A methionine on a helix of the target sat in the middle of this binding site, with a lysine next to it and a leucine and threonine from another helix close by. The target was the HTH OST-type domain of dog Tudor domain-containing protein 7, and the binder was a nanobody. Every structure here, and every judgment about binding, came from computation rather than measurement.

Target: EADLVSKMLRAVLQSHKNGIALPRLQGEYRSLTGDWIPFKQLGYPTLEAYLRSVPAVVRIETSRSGEITCYAMA

Starting nanobody: ELQLVESGGGLVQAGGSLTVSCAASGDVFRLVLMGWSRQAPGKERELVAEIYRNGLIIYADTVKGRFTISRDNAKNTLYLQMNSLKPEDTAMYYCAAIIPSRVRPFAEHWGQGTQVTVSG

Numbering runs sequentially along each chain, without an antibody scheme. At the start, that methionine, M8, was surrounded by binder V32 and L33 from CDR1, Y52 from CDR2, and I98 and F106 from CDR3. Binder E50 and R104 formed salt bridges with target K7 and E1, respectively. Each trial made one or two swaps in the parent, the best design up to that point.

## Trial 1: Y52F

Binder Y52 hydrogen-bonded to target K7 and lay against M8, A11 and L32. Phenylalanine was modeled in its place and appeared to impair binding. The ring still touched all of those residues, so the missing hydroxyl and its bond were the likely cost.

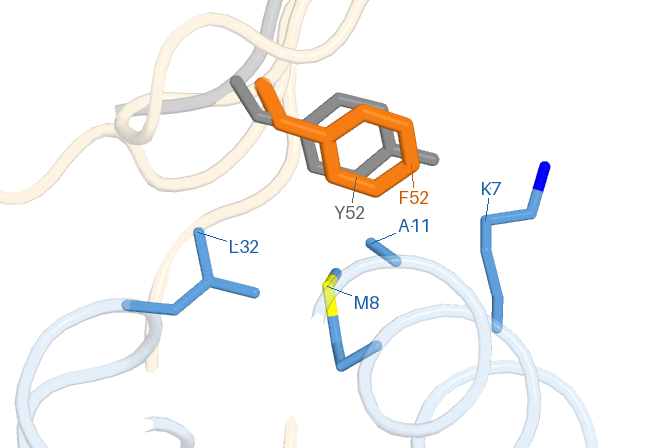
Y52F beside target K7, M8, A11 and L32, with the old side chain gray, the new one orange and target residues blue. Throughout, dashed lines are the polar contacts of just the one model drawn; the discussion ignores those that don't recur across predictions.

## Trial 2: R30H

Binder R30, in CDR1, had no lasting contact with the target. Once histidine was there, predicted affinity was about unchanged, and the parent stayed. The histidine made no stable contact either, which probably explained the indifference.

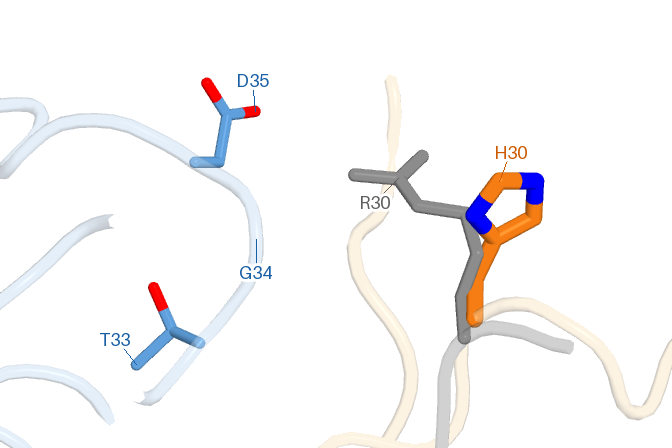
R30H with target T33, G34 and D35.

## Trial 3: P100H

Binder P100, in CDR3, only grazed target T33. The computed verdict on histidine was a probable loss. It brushed target T33, G34 and D35, while binder L33 and Y52 came off M8, perhaps trading central packing for contacts at the edge.

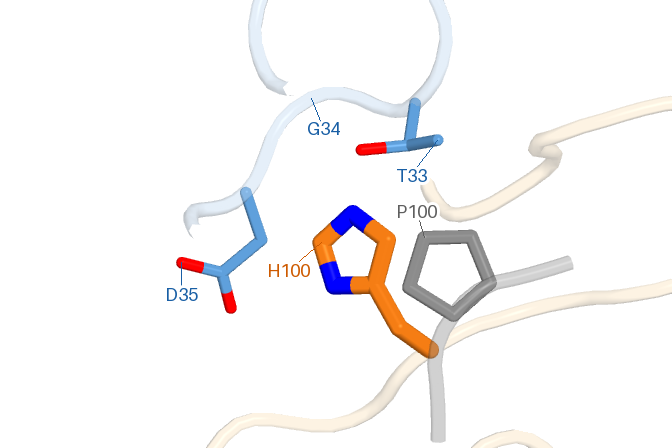
P100H with target T33, G34 and D35.

## Trial 4: N54L and R104H

Binder N54, in CDR2, rested on target L32, and R104, in CDR3, paired with target E1. With both swaps introduced, predicted affinity fell sharply. No reliable pose emerged, and the pair could not tell us how much each swap had cost.

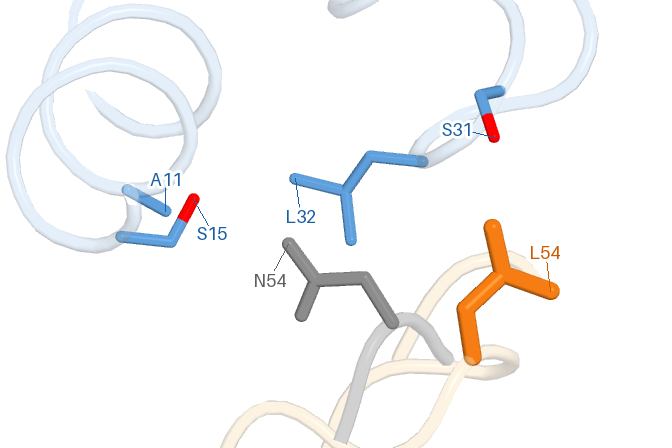
N54L with target A11, S15, S31 and L32.

## Trial 5: N54V

Here binder N54, the neighbor of target L32, changed alone. Valine was modeled and appeared to impair binding severely, leaving the pose uncertain. Hydrophobicity was evidently not enough here; branching close to the backbone may have suited the loop poorly.

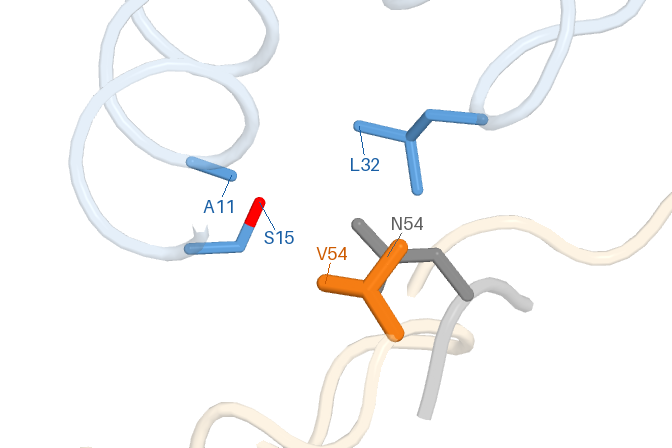
N54V with target A11, S15 and L32.

## Trial 6: Y52A

This swap removed the binder ring that spanned target K7, M8, A11 and L32. Once alanine was in the sequence, expected affinity was far lower. The nanobody could not be placed with confidence, presumably because a methyl group left too much of that surface uncovered.

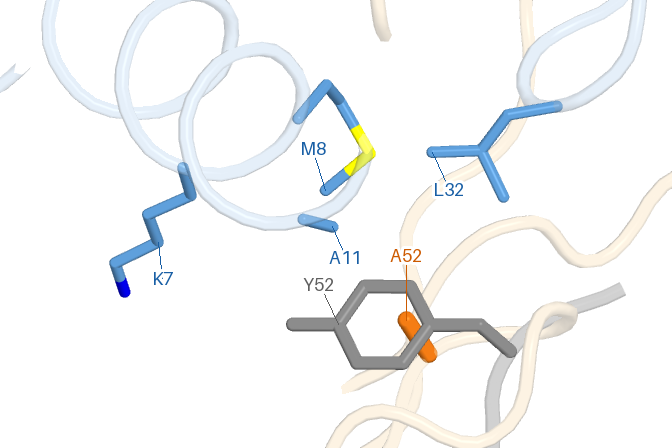
Y52A with target K7, M8, A11 and L32.

## Trial 7: V32L and P100R

Binder V32 touched target M8, L32 and T33, while P100 skimmed T33. The computed verdict on the pair was a loss. The arginine hydrogen-bonded to the backbone of target G34, but the leucine kept only M8 and T33, and binder P105 left target V5 and P38. The lost packing may have outweighed the new bond, though neither swap could be blamed alone.

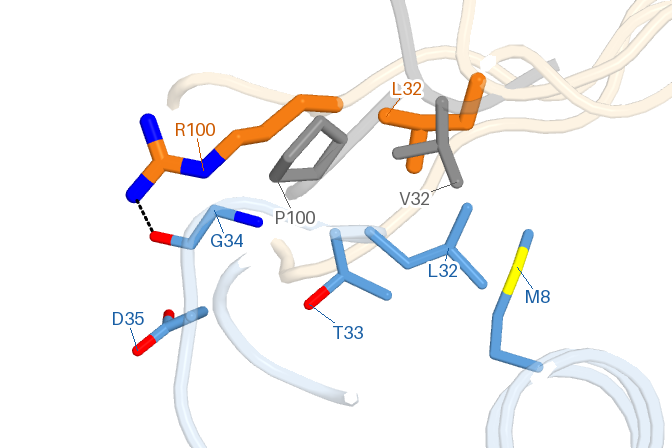
V32L and P100R with target M8, L32, T33, G34 and D35.

## Trial 8: P100L

The parent was still the starting design, with P100 just reaching target T33. With leucine introduced, predicted affinity rose, and this became the parent. L100 settled against target G34, and binder L56 picked up target S15 and L32. Glycine leaves its backbone exposed, and leucine may have covered it more comfortably than the other residues tried.

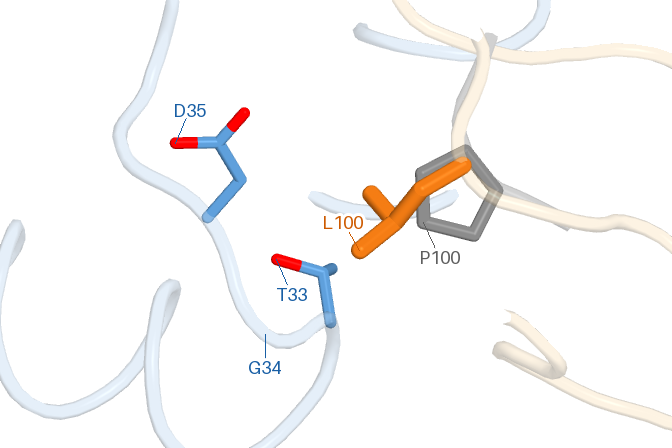
P100L with target T33, G34 and D35.

## Trial 9: Y52F and N54W

In this parent, binder Y52 touched target A11 and L32, and N54 touched only L32. The two swaps were modeled together and appeared to enhance binding, so both were kept.

F52 lay on target M8 and A11, while W54 stretched across A11, V12, L32 and T33 and hydrogen-bonded to S15. An indole offers a broad face and an NH donor, a plausible match for a nonpolar patch with a serine at its rim. Y52 had also already lost its bond to target K7, so removing the hydroxyl may have cost less than in trial 1. The contributions were not separated.

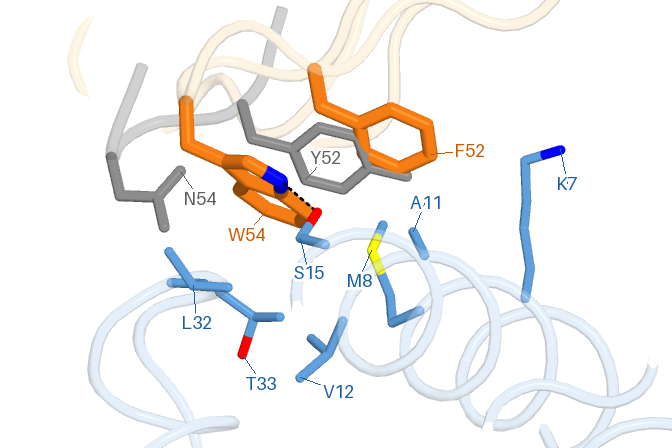
N54W and Y52F with target K7, M8, A11, V12, S15, L32 and T33.

## Trial 10: L56K

Binder L56, in CDR2, leaned on target A11. Once lysine replaced it, predicted affinity was much lower, with no dependable pose. A charge beside that small nonpolar residue was probably hard to accommodate.

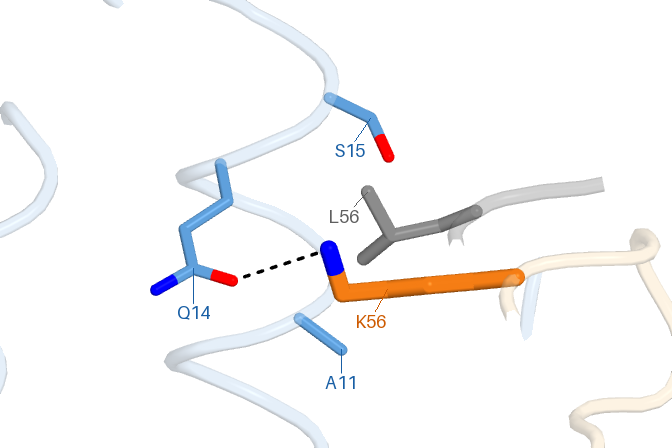
L56K with target A11, Q14 and S15.

## Trial 11: W54N and L56F

Binder W54 bridged the two target helices and bonded to S15, while L56 covered A11. The computed verdict on these swaps was a heavy loss. The restored asparagine reached only target L32, and F56 touched A11 and S15. Losing the indole's coverage was a plausible cause, although the phenylalanine may have contributed.

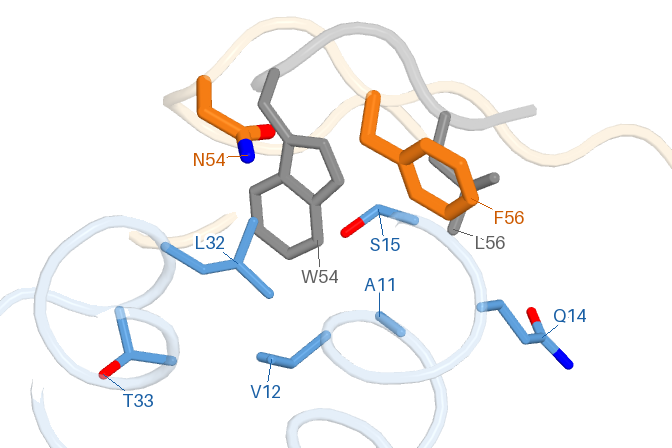
W54N and L56F with target A11, V12, Q14, S15, L32 and T33.

## Trial 12: V32W and I98E

Binder V32 touched target M8, and I98 lay along L4, K7 and M8. With tryptophan and glutamate introduced, predicted affinity fell steeply, and no pose could be trusted. Crowding near M8, a buried charge, or both could have been responsible.

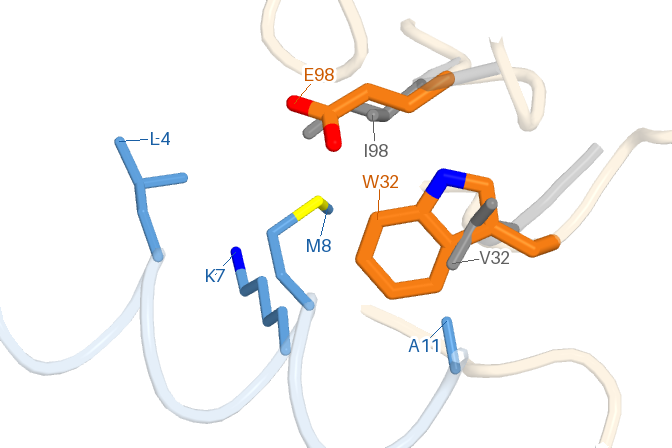
V32W and I98E with target L4, K7, M8 and A11, the old binder laid onto the new pose.

## Trial 13: I98W

Binder I98, against target L4, K7 and M8, now changed alone. Tryptophan was modeled and appeared to impair binding greatly. There was no convincing pose to inspect, but an indole may simply have been too large for a space that fitted isoleucine.

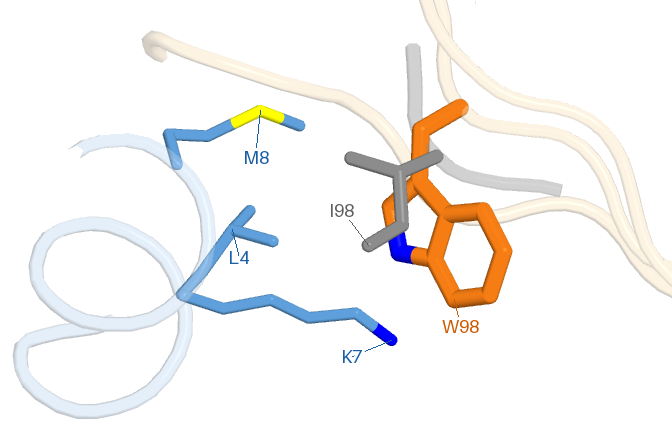
I98W with target L4, K7 and M8.

## Trial 14: F52M

Binder F52 covered target M8 and A11. Once methionine took its place, expected affinity was far lower and the pose unresolved. Together with the alanine result, this suggested that the position needed a flat, rigid ring, which a flexible nonpolar chain could not replace.

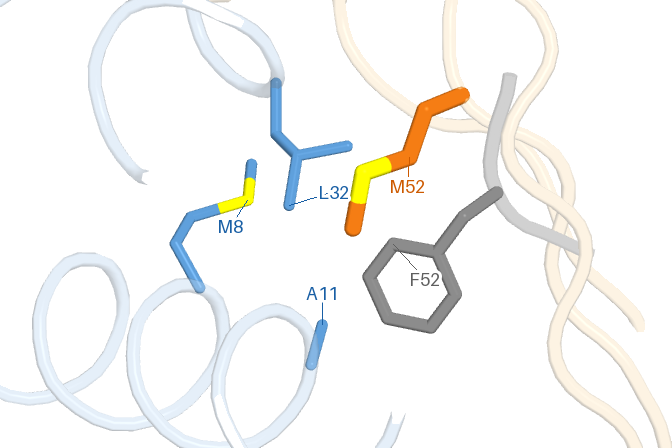
F52M with target M8, A11 and L32.

## Trial 15: R104N and F106Y

Binder R104 touched target E1, and F106 sat against L4, M8 and T33. The computed verdict on the pair was a loss. N104 kept E1 and hydrogen-bonded to target Q41, while Y106 touched L4, V5 and M8 and bonded to target Y29. The contacts did not explain the decline, though polar groups must shed water to make such bonds and may gain nothing overall.

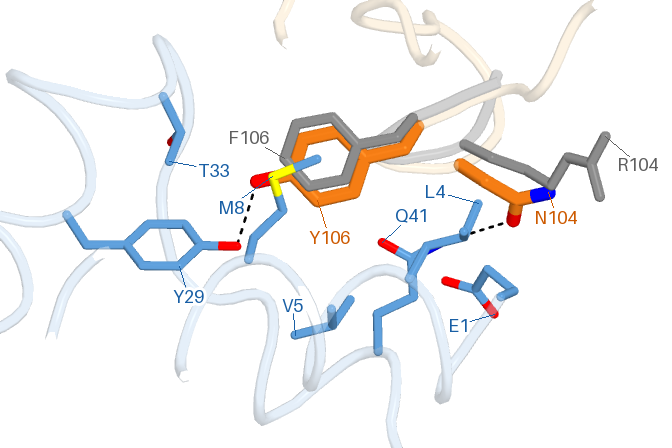
F106Y and R104N with target E1, L4, V5, M8, Y29, T33 and Q41.

## Trial 16: F29D and L33Y

In the binder's CDR1, F29 had no persistent target contact, and L33 touched target K7 and M8. With both swaps introduced, predicted affinity rose, and both passed into the parent. D29 made no stable contact, Y33 lay along target K7, and binder F52 gained K7 too. The rings may have cradled the lysine's aliphatic stem, but an indirect effect of D29 was also possible.

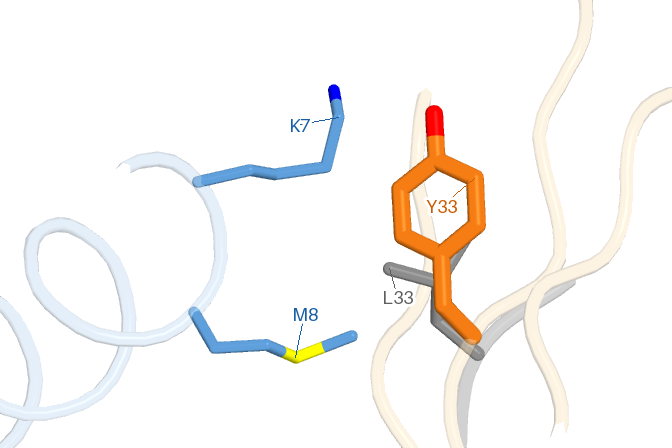
L33Y with target K7 and M8.

## Trial 17: F106K

Binder F106 still rested on target L4, M8 and T33. Lysine was modeled there and appeared to impair binding severely. It scarcely reached L4, and binder V32 lost target M8. A charged, flexible chain seemed a poor substitute for a ring on this largely nonpolar patch.

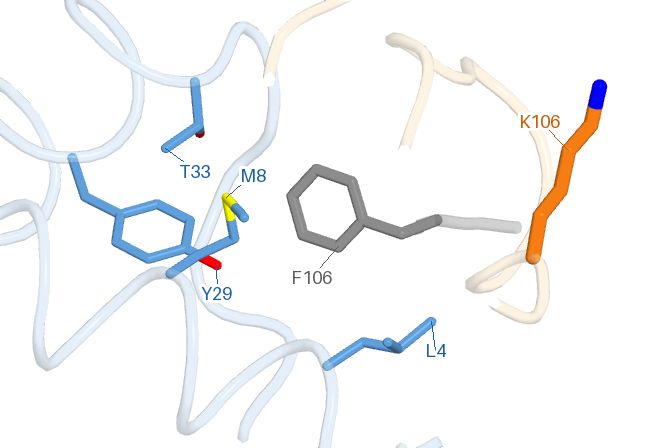
F106K with target L4, M8, Y29 and T33.

## Trial 18: P105I

Binder P105, in CDR3, sat against target P38. Once isoleucine was in the sequence, predicted affinity was higher, and the swap was kept. I105 merely grazed target E1, so direct contacts did not account for the gain. Releasing proline's backbone constraint may have let the loop settle better.

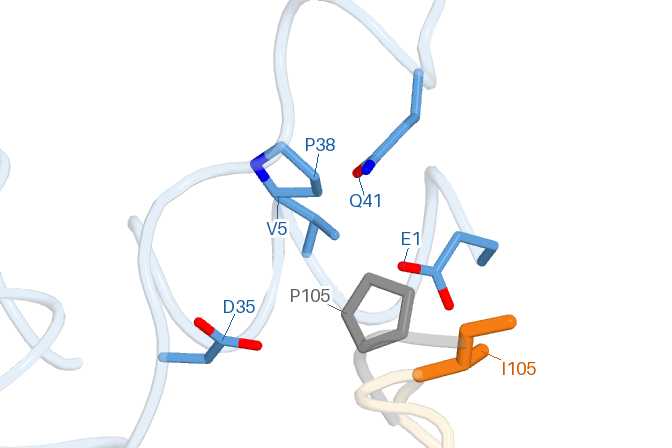
P105I with target E1, V5, D35, P38 and Q41.

## Trial 19: I98M and A107F

Binder I98 lay against target L4, K7 and M8, while A107 lightly brushed L4. The computed verdict on the pair was a large loss, without a credible pose. Either the longer methionine or the bulky phenylalanine could have disturbed the fit of CDR3.

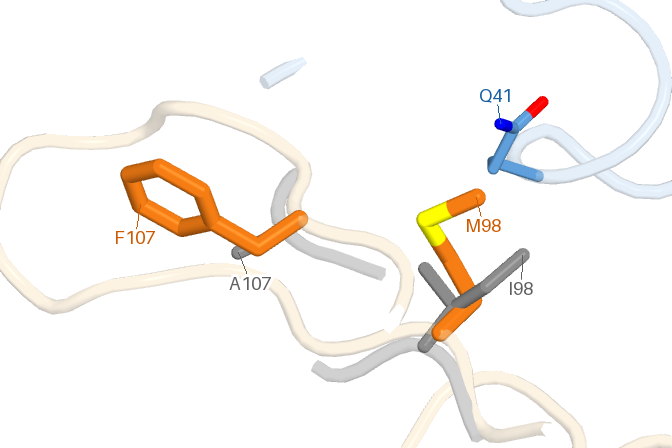
I98M and A107F with target Q41, the old binder laid onto the new pose.

## The best design and what the target favored

The design from trial 18 was the best overall, carrying F29D, L33Y, Y52F, N54W, P100L and P105I. It was predicted to bind far better than the starting nanobody, and its interface was modeled with confidence.

Final nanobody: ELQLVESGGGLVQAGGSLTVSCAASGDVDRLVYMGWSRQAPGKERELVAEIFRWGLIIYADTVKGRFTISRDNAKNTLYLQMNSLKPEDTAMYYCAAIILSRVRIFAEHWGQGTQVTVSG

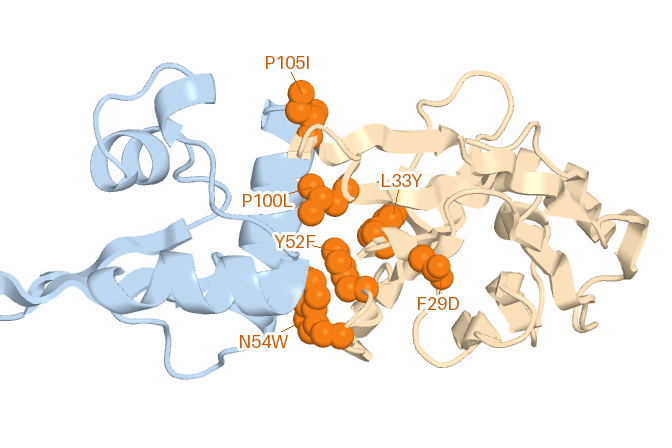
The final complex, with the target pale blue, the binder pale orange and side chains that differ from the start as orange spheres.

The predictions favored a closely fitted nonpolar cover over target L4, M8 and A11, supplied by binder V32, F52, L56, I98 and F106. That meant rings at 52 and 106 and moderately sized aliphatic side chains at 32, 56 and 98. They also favored tryptophan at 54, alongside F52, to span the two helices and bond to target S15, and leucine at 100 against target G34 and D35. Isoleucine was preferred to proline at 105, and Y33 was favored in company with D29. The salt bridges in the final model joined binder E50 to target K7 and binder R104 to target D35.

The predictions argued against losing the ring at binder 52, and against valine at 54, tryptophan at 98 or lysine at 56 or 106. Paired swaps that enlarged 32 or 107 also fared poorly, and extra hydrogen bonds were no guarantee of better predicted binding.